Scientist: The target is a bacterial ABM domain-containing protein: MSGISKTVVSLQPGKMEEVTKFIDTQAHLVTELEGIIGFAVAVTGTDEVTIIGVYENTKSAEAASATVQKVFSEMAPLMAAPPDRGVYSGVWFGK

The starting design is a 63-residue minibinder: RSIRRADEILELTADQLREAIARTTDPEARAALEAALAEDPDGEYLLVKIDNPDSLADYFPVR

Co-folded model of the target and the binder:
Amino acid sequence: MSGISKTVVSLQPGKMEEVTKFIDTQAHLVTELEGIIGFAVAVTGTDEVTIIGVYENTKSAEAASATVQKVFSEMAPLMAAPPDRGVYSGVWFGK
Amino acid sequence: RSIRRADEILELTADQLREAIARTTDPEARAALEAALAEDPDGEYLLVKIDNPDSLADYFPVR
């Protein structure tokens, strides 16, 4: 049973490399968020990335919102719009 | 530890998830799908492939 957060982030033009480097510096969150299993990122557009957080349950994914919001506030100058975060039930496949 | 790459992100309805459960042959995968449906039987669901060369569309014929 898993909770999945999906956050769609629209980027300022030309900021993709800078954003992906910033996200990579946040890998420590995998050990700090209660119930977290992992984070994954997809490039879903020319200036868009989608961040997937995988948690043990949807309550854990919802509880992480404050910490995740703080991280997004640090990258706000790189974004074209506020991040669009939602929490879903779901399954992830991979190692 | 680095953050992984999401290779595919599929959004499913409950009916599509039930169809995926019926078609899944791996017991561990089926149990995970059943647990997701049970947690929110009338919701929307995400299936995410992470660092896996197989396509989720082959197991979940939606979209």
């Amino acid at each position: 049973m898993s909770g999945i957060s999906k956050t769609v982030v629209s980027l300022q033009p030309g900021k993709m490399e800078e954003v992906t480097k910033f996200i990579d510096t946040q890998a420590h969150l995998v050990t700090e968020l209660e119930g977290i299993i992992g984070f994954a990122v997809a490039v879903t557009g020319t200036d868009e990335v989608t961040i997937i957080g995988v948690y043990e349950n949807t309550k854990s994914a919802e509880a992480a919102s404050a910490t995740v919001q703080k991280v997004f506030s640090e990258m706000a100058p790189l974004m074209a719009a506020p991040p669009d975060r939602g929490v879903y039930s779901g399954v992830w496949f991979g190692k | 530890r680095s953050i992984r790459r999401a290779d595919e992100i599929l959004e499913l309805t409950a009916d599509q998830l039930r169809e995926a459960i019926a078609r899944t042959t791996d017991p561990e995968a089926r149990a995970a799908l059943e647990a997701a449906l049970a947690e929110d039987p009338d919701g929307e669901y995400l299936l995410v492939k992470i660092d896996n060369p197989d396509s989720l569309a082959d197991y979940f014929p939606v979209r």

How does it sit?

Colleague: Its second strand pairs with target Ser89, Val91 and Phe93 through backbone hydrogen bonds, with its second helix packed alongside. Its N-terminal loop bonds to the backbone of target Phe39 and Val41. All structures, and all verdicts on binding, are computed rather than measured.

Scientist: What does A6G+D40E do?

Colleague: Both are binder loop positions: Ala6 bonds to the backbone of target Val41, and Asp40 grazes target Ser89. The mutant is predicted to bind far worse, with no reliable placement. Glycine may loosen the loop, though either substitution could be responsible.

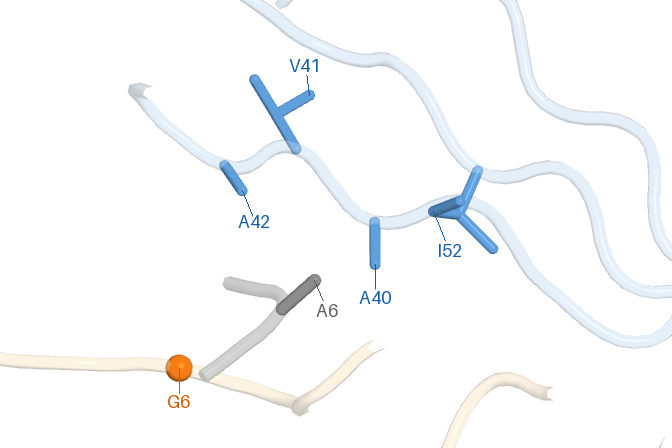
A6G, overlaid on the earlier pose near target Ala40, Val41 and Ile52, with the old side chain gray, the new residue orange and the target blue. These views use one predicted model apiece and draw its polar contacts as dashes; the discussion ignores those that don't recur across predictions.

Scientist: And R4Q+I50E?

Colleague: Binder Arg4 hydrogen-bonds to the backbone of target Phe39, Val41 and Lys95. Binder Ile50, on the pairing strand, rests against target Ala40 and Trp92. Predicted binding is far weaker, and no dependable pose emerges. Burying a charge in that nonpolar patch is a plausible cause, but it isn't isolated.

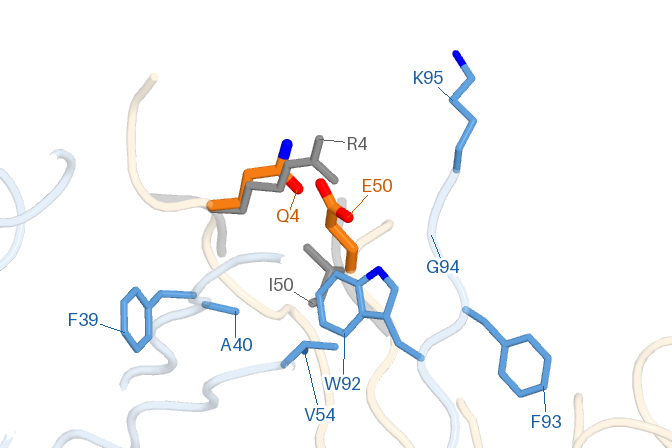
I50E and R4Q beside target Phe39, Ala40, Trp92 and Lys95.

Scientist: What about A32T+L33K?

Colleague: Both original residues lie in the binder's second helix, against target Val91. By the model, this mutant is far less likely to bind and has no convincing pose. Polar groups probably make poor neighbours for that valine.

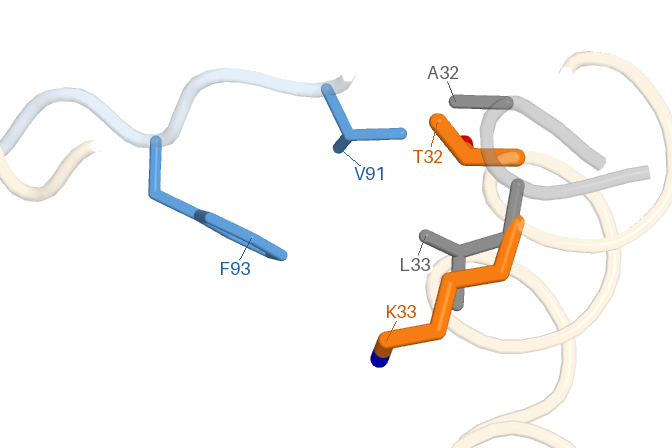
L33K and A32T near target Val91 and Phe93.

Scientist: How does E44P fare?

Colleague: Binder Glu44 touches target Tyr88 from the loop before the pairing strand. The mutant is predicted to bind better and becomes the running best. Proline keeps the tyrosine contact and may stiffen the approach to the strand. Elsewhere, binder Ala6 gains contact with target Ala40, while binder Ala36 loses target Ser89 and Gly90.

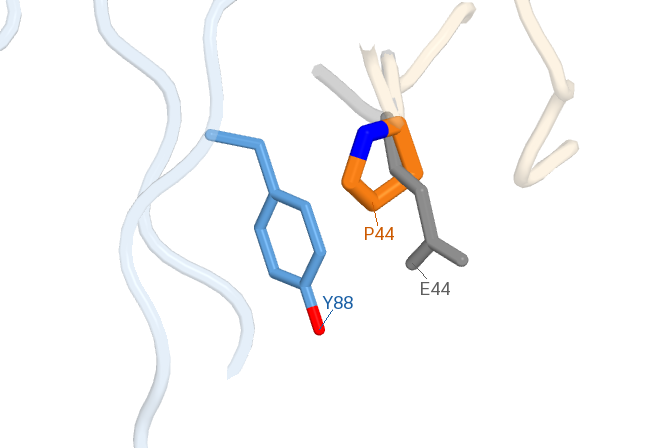
E44P next to target Tyr88.

Scientist: With Pro44 carried forward, what does I3T+L56S do?

Colleague: These binder loop residues share target Ile23 and Val41. Ile3 also reaches target Ala27 and Phe39, and Leu56 reaches target Asp24. Predicted binding is far weaker, without a trustworthy pose. Two small polar side chains probably cannot cover this largely hydrophobic surface.

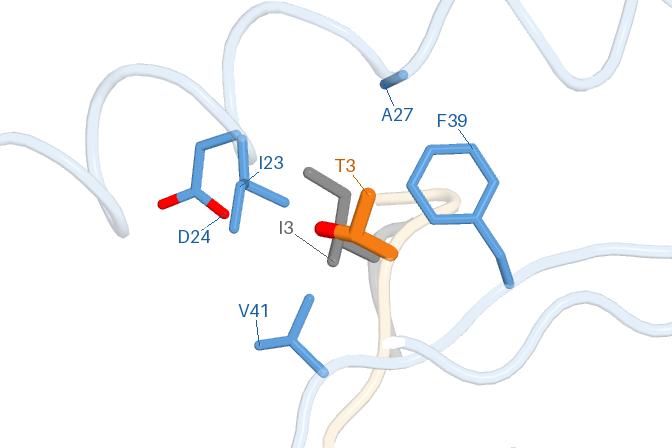
I3T among target Ile23, Ala27, Phe39 and Val41.

Scientist: And A6I+K49F?

Colleague: Binder Ala6 sits on target Ala40 and bonds to Val41, while binder Lys49, on the pairing strand, brushes target Phe93. The mutant is predicted to bind worse. Phe49 rests on that ring and Ile6 reaches target Ala42 and Ile52, but the backbone bond to Val41 disappears, and binder Ile9 leaves target Thr50. Bulk at position 6 may displace its neighbours.

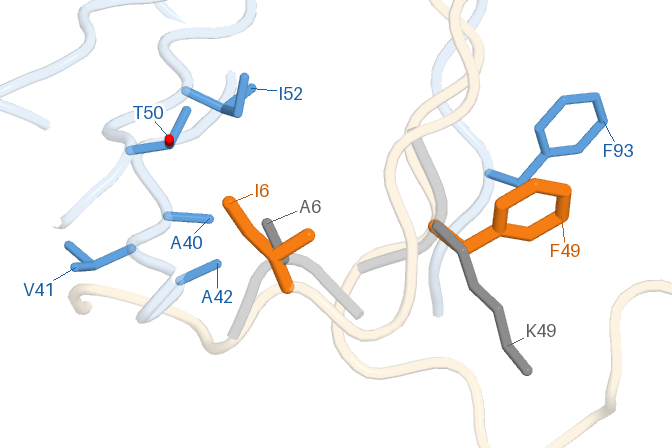
A6I and K49F with target Ala40, Val41, Ile52 and Phe93.

Scientist: What happens with R4F?

Colleague: Binder Arg4 makes its bonds to target Phe39, Val41 and Lys95, and here also contacts Ala40. Predicted binding is weaker. Phenylalanine keeps the backbone pairing and adds target Trp92, but loses the Lys95 hydrogen bond, which the extra packing apparently cannot repay.

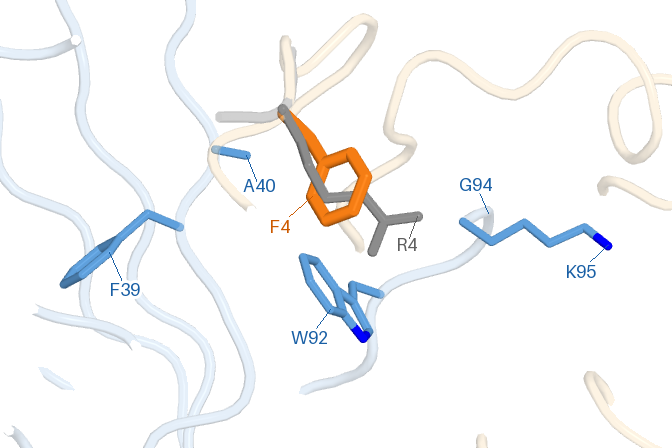
R4F near target Phe39, Ala40, Trp92 and Lys95.

Scientist: What about E11Q+L46A?

Colleague: Glu11, on the binder's first strand, forms a salt bridge with target Lys6. Leu46, on its second, nestles among target Ile4, Lys6 and Tyr88. The mutant is predicted to bind worse. Gln11 hydrogen-bonds to Tyr88 instead, and Ala46 no longer reaches Lys6. Lost charge pairing, thinner packing or both could explain it.

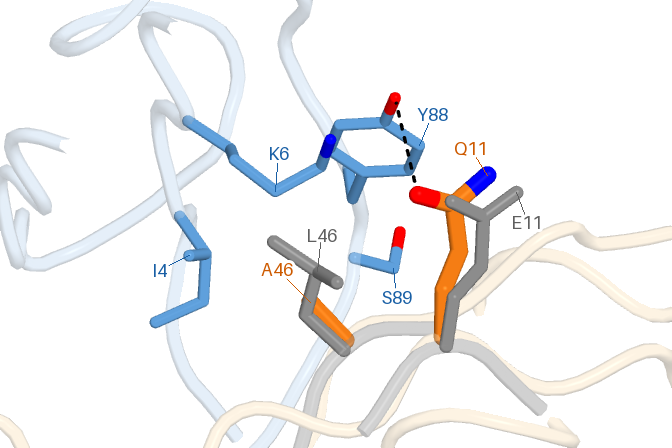
L46A and E11Q beside target Ile4, Lys6 and Tyr88.

Scientist: And A35E?

Colleague: Ala35, in the binder's second helix, touches target Met1. Predicted binding is essentially unchanged, so alanine stays. Glutamate adds a hydrogen bond to the Met1 backbone, perhaps worth little at a chain end where water competes.

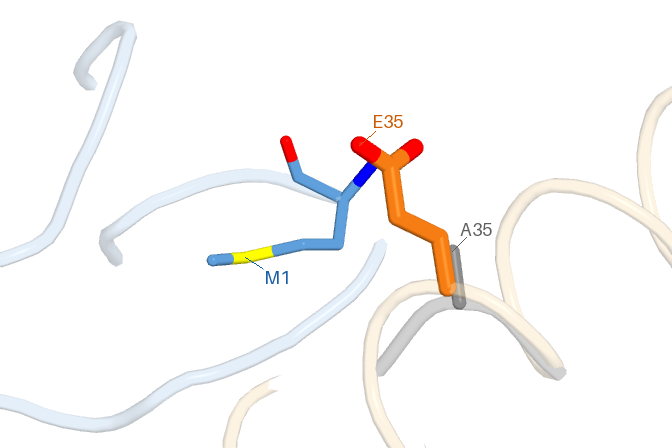
A35E next to target Met1.

Scientist: How does R1E+K49L compare?

Colleague: Binder Arg1 only skims target Ala27 and Val30, as binder Lys49 does target Phe93. The mutant is predicted to bind better, and both substitutions join the running best. Glu1 now lies against Val30 and Leu49 against Phe93. Leucine plausibly suits the aromatic ring, but the credit cannot be divided.

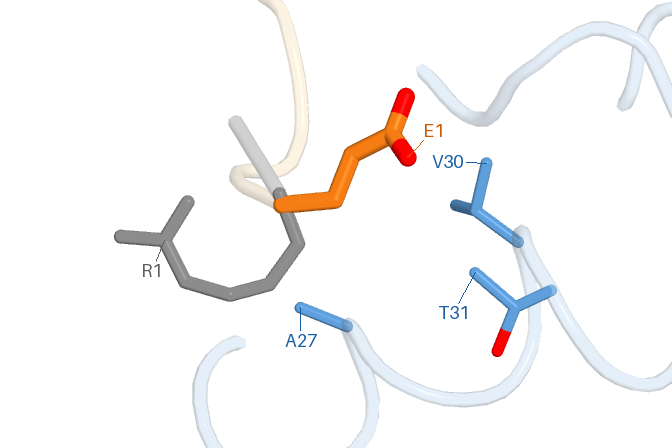
R1E near target Ala27, Val30 and Thr31.

Scientist: From there, what does E1G+L33A do?

Colleague: Binder Glu1 contacts target Val30, and binder Leu33 contacts target Val91. Predicted binding is far stronger, making this the running best. Gly1 hardly reaches target Asp24, and Ala33 hardly reaches Val91, yet binder Ala36 regains its hydrogen bond to target Ser89 and its packing against Gly90. A smaller residue 33 may let the helix settle, although Gly1 could contribute.

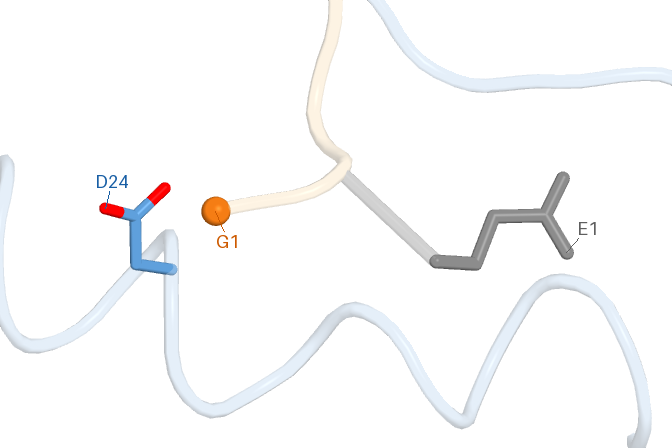
E1G near target Asp24, with the old binder overlaid on the new pose.

Scientist: And A36L+L46F?

Colleague: Binder Ala36 has those restored contacts, and binder Leu46 sits among target Ile4, Lys6 and Tyr88. By the model, the mutant is far less likely to bind, and it cannot be placed reliably. Either larger side chain might overcrowd a close fit.

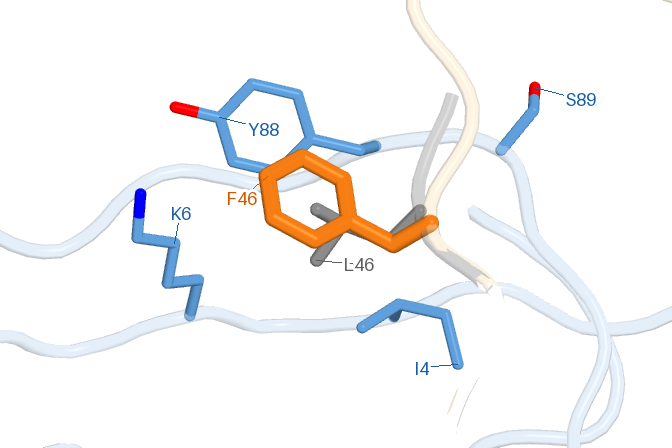
L46F among target Ile4, Lys6, Tyr88 and Ser89.

Scientist: What about A6I+L46I?

Colleague: Binder Ala6 meets target Ala40 and Val41, and Leu46 occupies the same niche as before. The mutant is predicted to bind far worse. Both backbones stay paired and Ile6 adds contacts, but Ile46 misses target Lys6, while binder Ile9, Leu47 and Val48 each lose a contact. Branching near the backbone may fit poorly at either site.

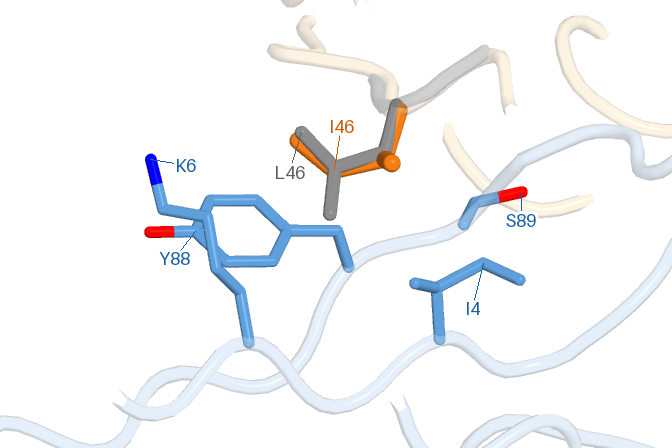
L46I beside target Ile4, Lys6 and Tyr88.

Scientist: How does R4F fare on this running best?

Colleague: Binder Arg4 still bonds to target Phe39, Val41 and Lys95. Predicted binding is far weaker. Phenylalanine touches target Ala40 but again gives up the Lys95 bond, suggesting that this position needs a side chain able to donate hydrogen bonds.

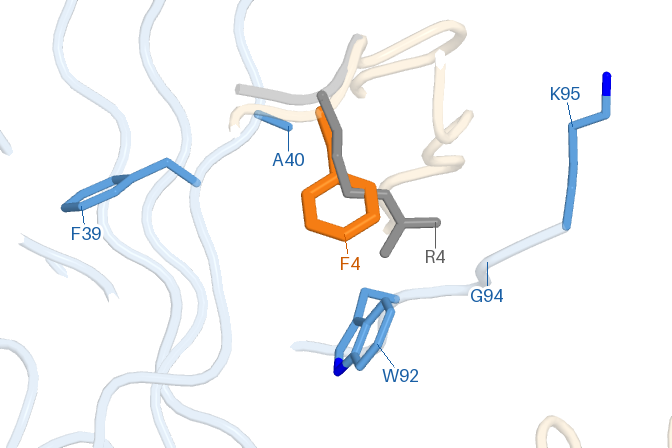
R4F with target Phe39, Ala40 and Lys95.

Scientist: And N52W?

Colleague: Asn52, in a binder loop, hydrogen-bonds to the backbone of target Phe93 and leans on Lys95. The mutant is predicted to bind far worse. Tryptophan trades both for contact with target Gly94, and binder Ala36 and Glu39 lose their bonds to target Ser89 and Thr58. The large ring may shift the whole binder.

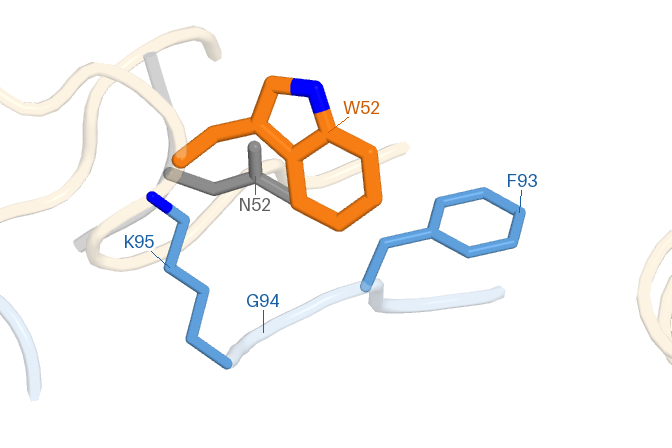
N52W near target Phe93, Gly94 and Lys95.

Scientist: What does A6I+Y59F do?

Colleague: Binder Ala6 lies along target Ala40 and Val41, and binder Tyr59 touches target Phe93 from a loop. Predicted binding is far weaker. Phe59 keeps that contact and Ile6 reaches target Ala42 and Ile52, but binder Val48 loses Ile52 and Ala36 loses its hydrogen bond. Binder Ile9 leaves target Thr50, as in every A6I mutant. That suggests crowding, though A6I never appears alone.

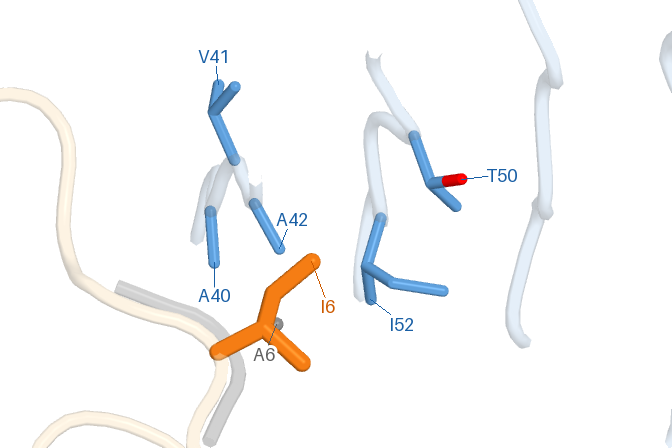
A6I among target Ala40, Val41, Ala42, Thr50 and Ile52.

Scientist: Which design ranks highest overall?

Colleague: The one carrying R1G+L33A+E44P+K49L, which has a confidently modelled interface and is predicted to bind far better than the start: GSIRRADEILELTADQLREAIARTTDPEARAAAEAALAEDPDGPYLLVLIDNPDSLADYFPVR

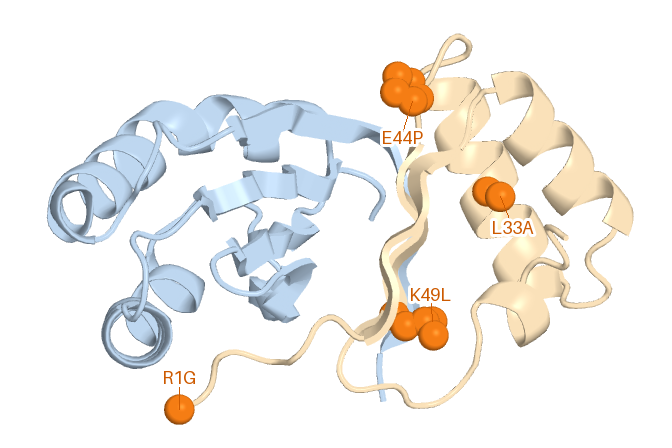
The whole final complex, with the target pale blue, the binder pale orange and side chains that differ from the start as orange spheres.

Scientist: So what does this target want from a binder?

Colleague: The predictions favor backbone pairing along two stretches: binder positions 46, 48 and 50 with target Ser89 through Lys95, and positions 4 and 6 with target Phe39 and Val41. Around these they favor fitted hydrophobic side chains, with binder Ile3 on target Ile23 and Phe39, Leu46 on target Ile4 and Lys6, Leu49 on target Phe93, and Ile50 on target Trp92. The preferred polar contacts are binder Arg4 and Asn52 bonding to the target backbone, and Glu11 facing target Lys6.

They also favor proline at binder position 44 and alanine at 6, 33 and 36. They disfavor polar replacements on the hydrophobic patches, extra bulk at 6 and 36, reshaping Leu46, and aromatic rings at 4 or 52. Single substitutions support the preferences at 4, 44 and 52, while the rest are inferred from pairs.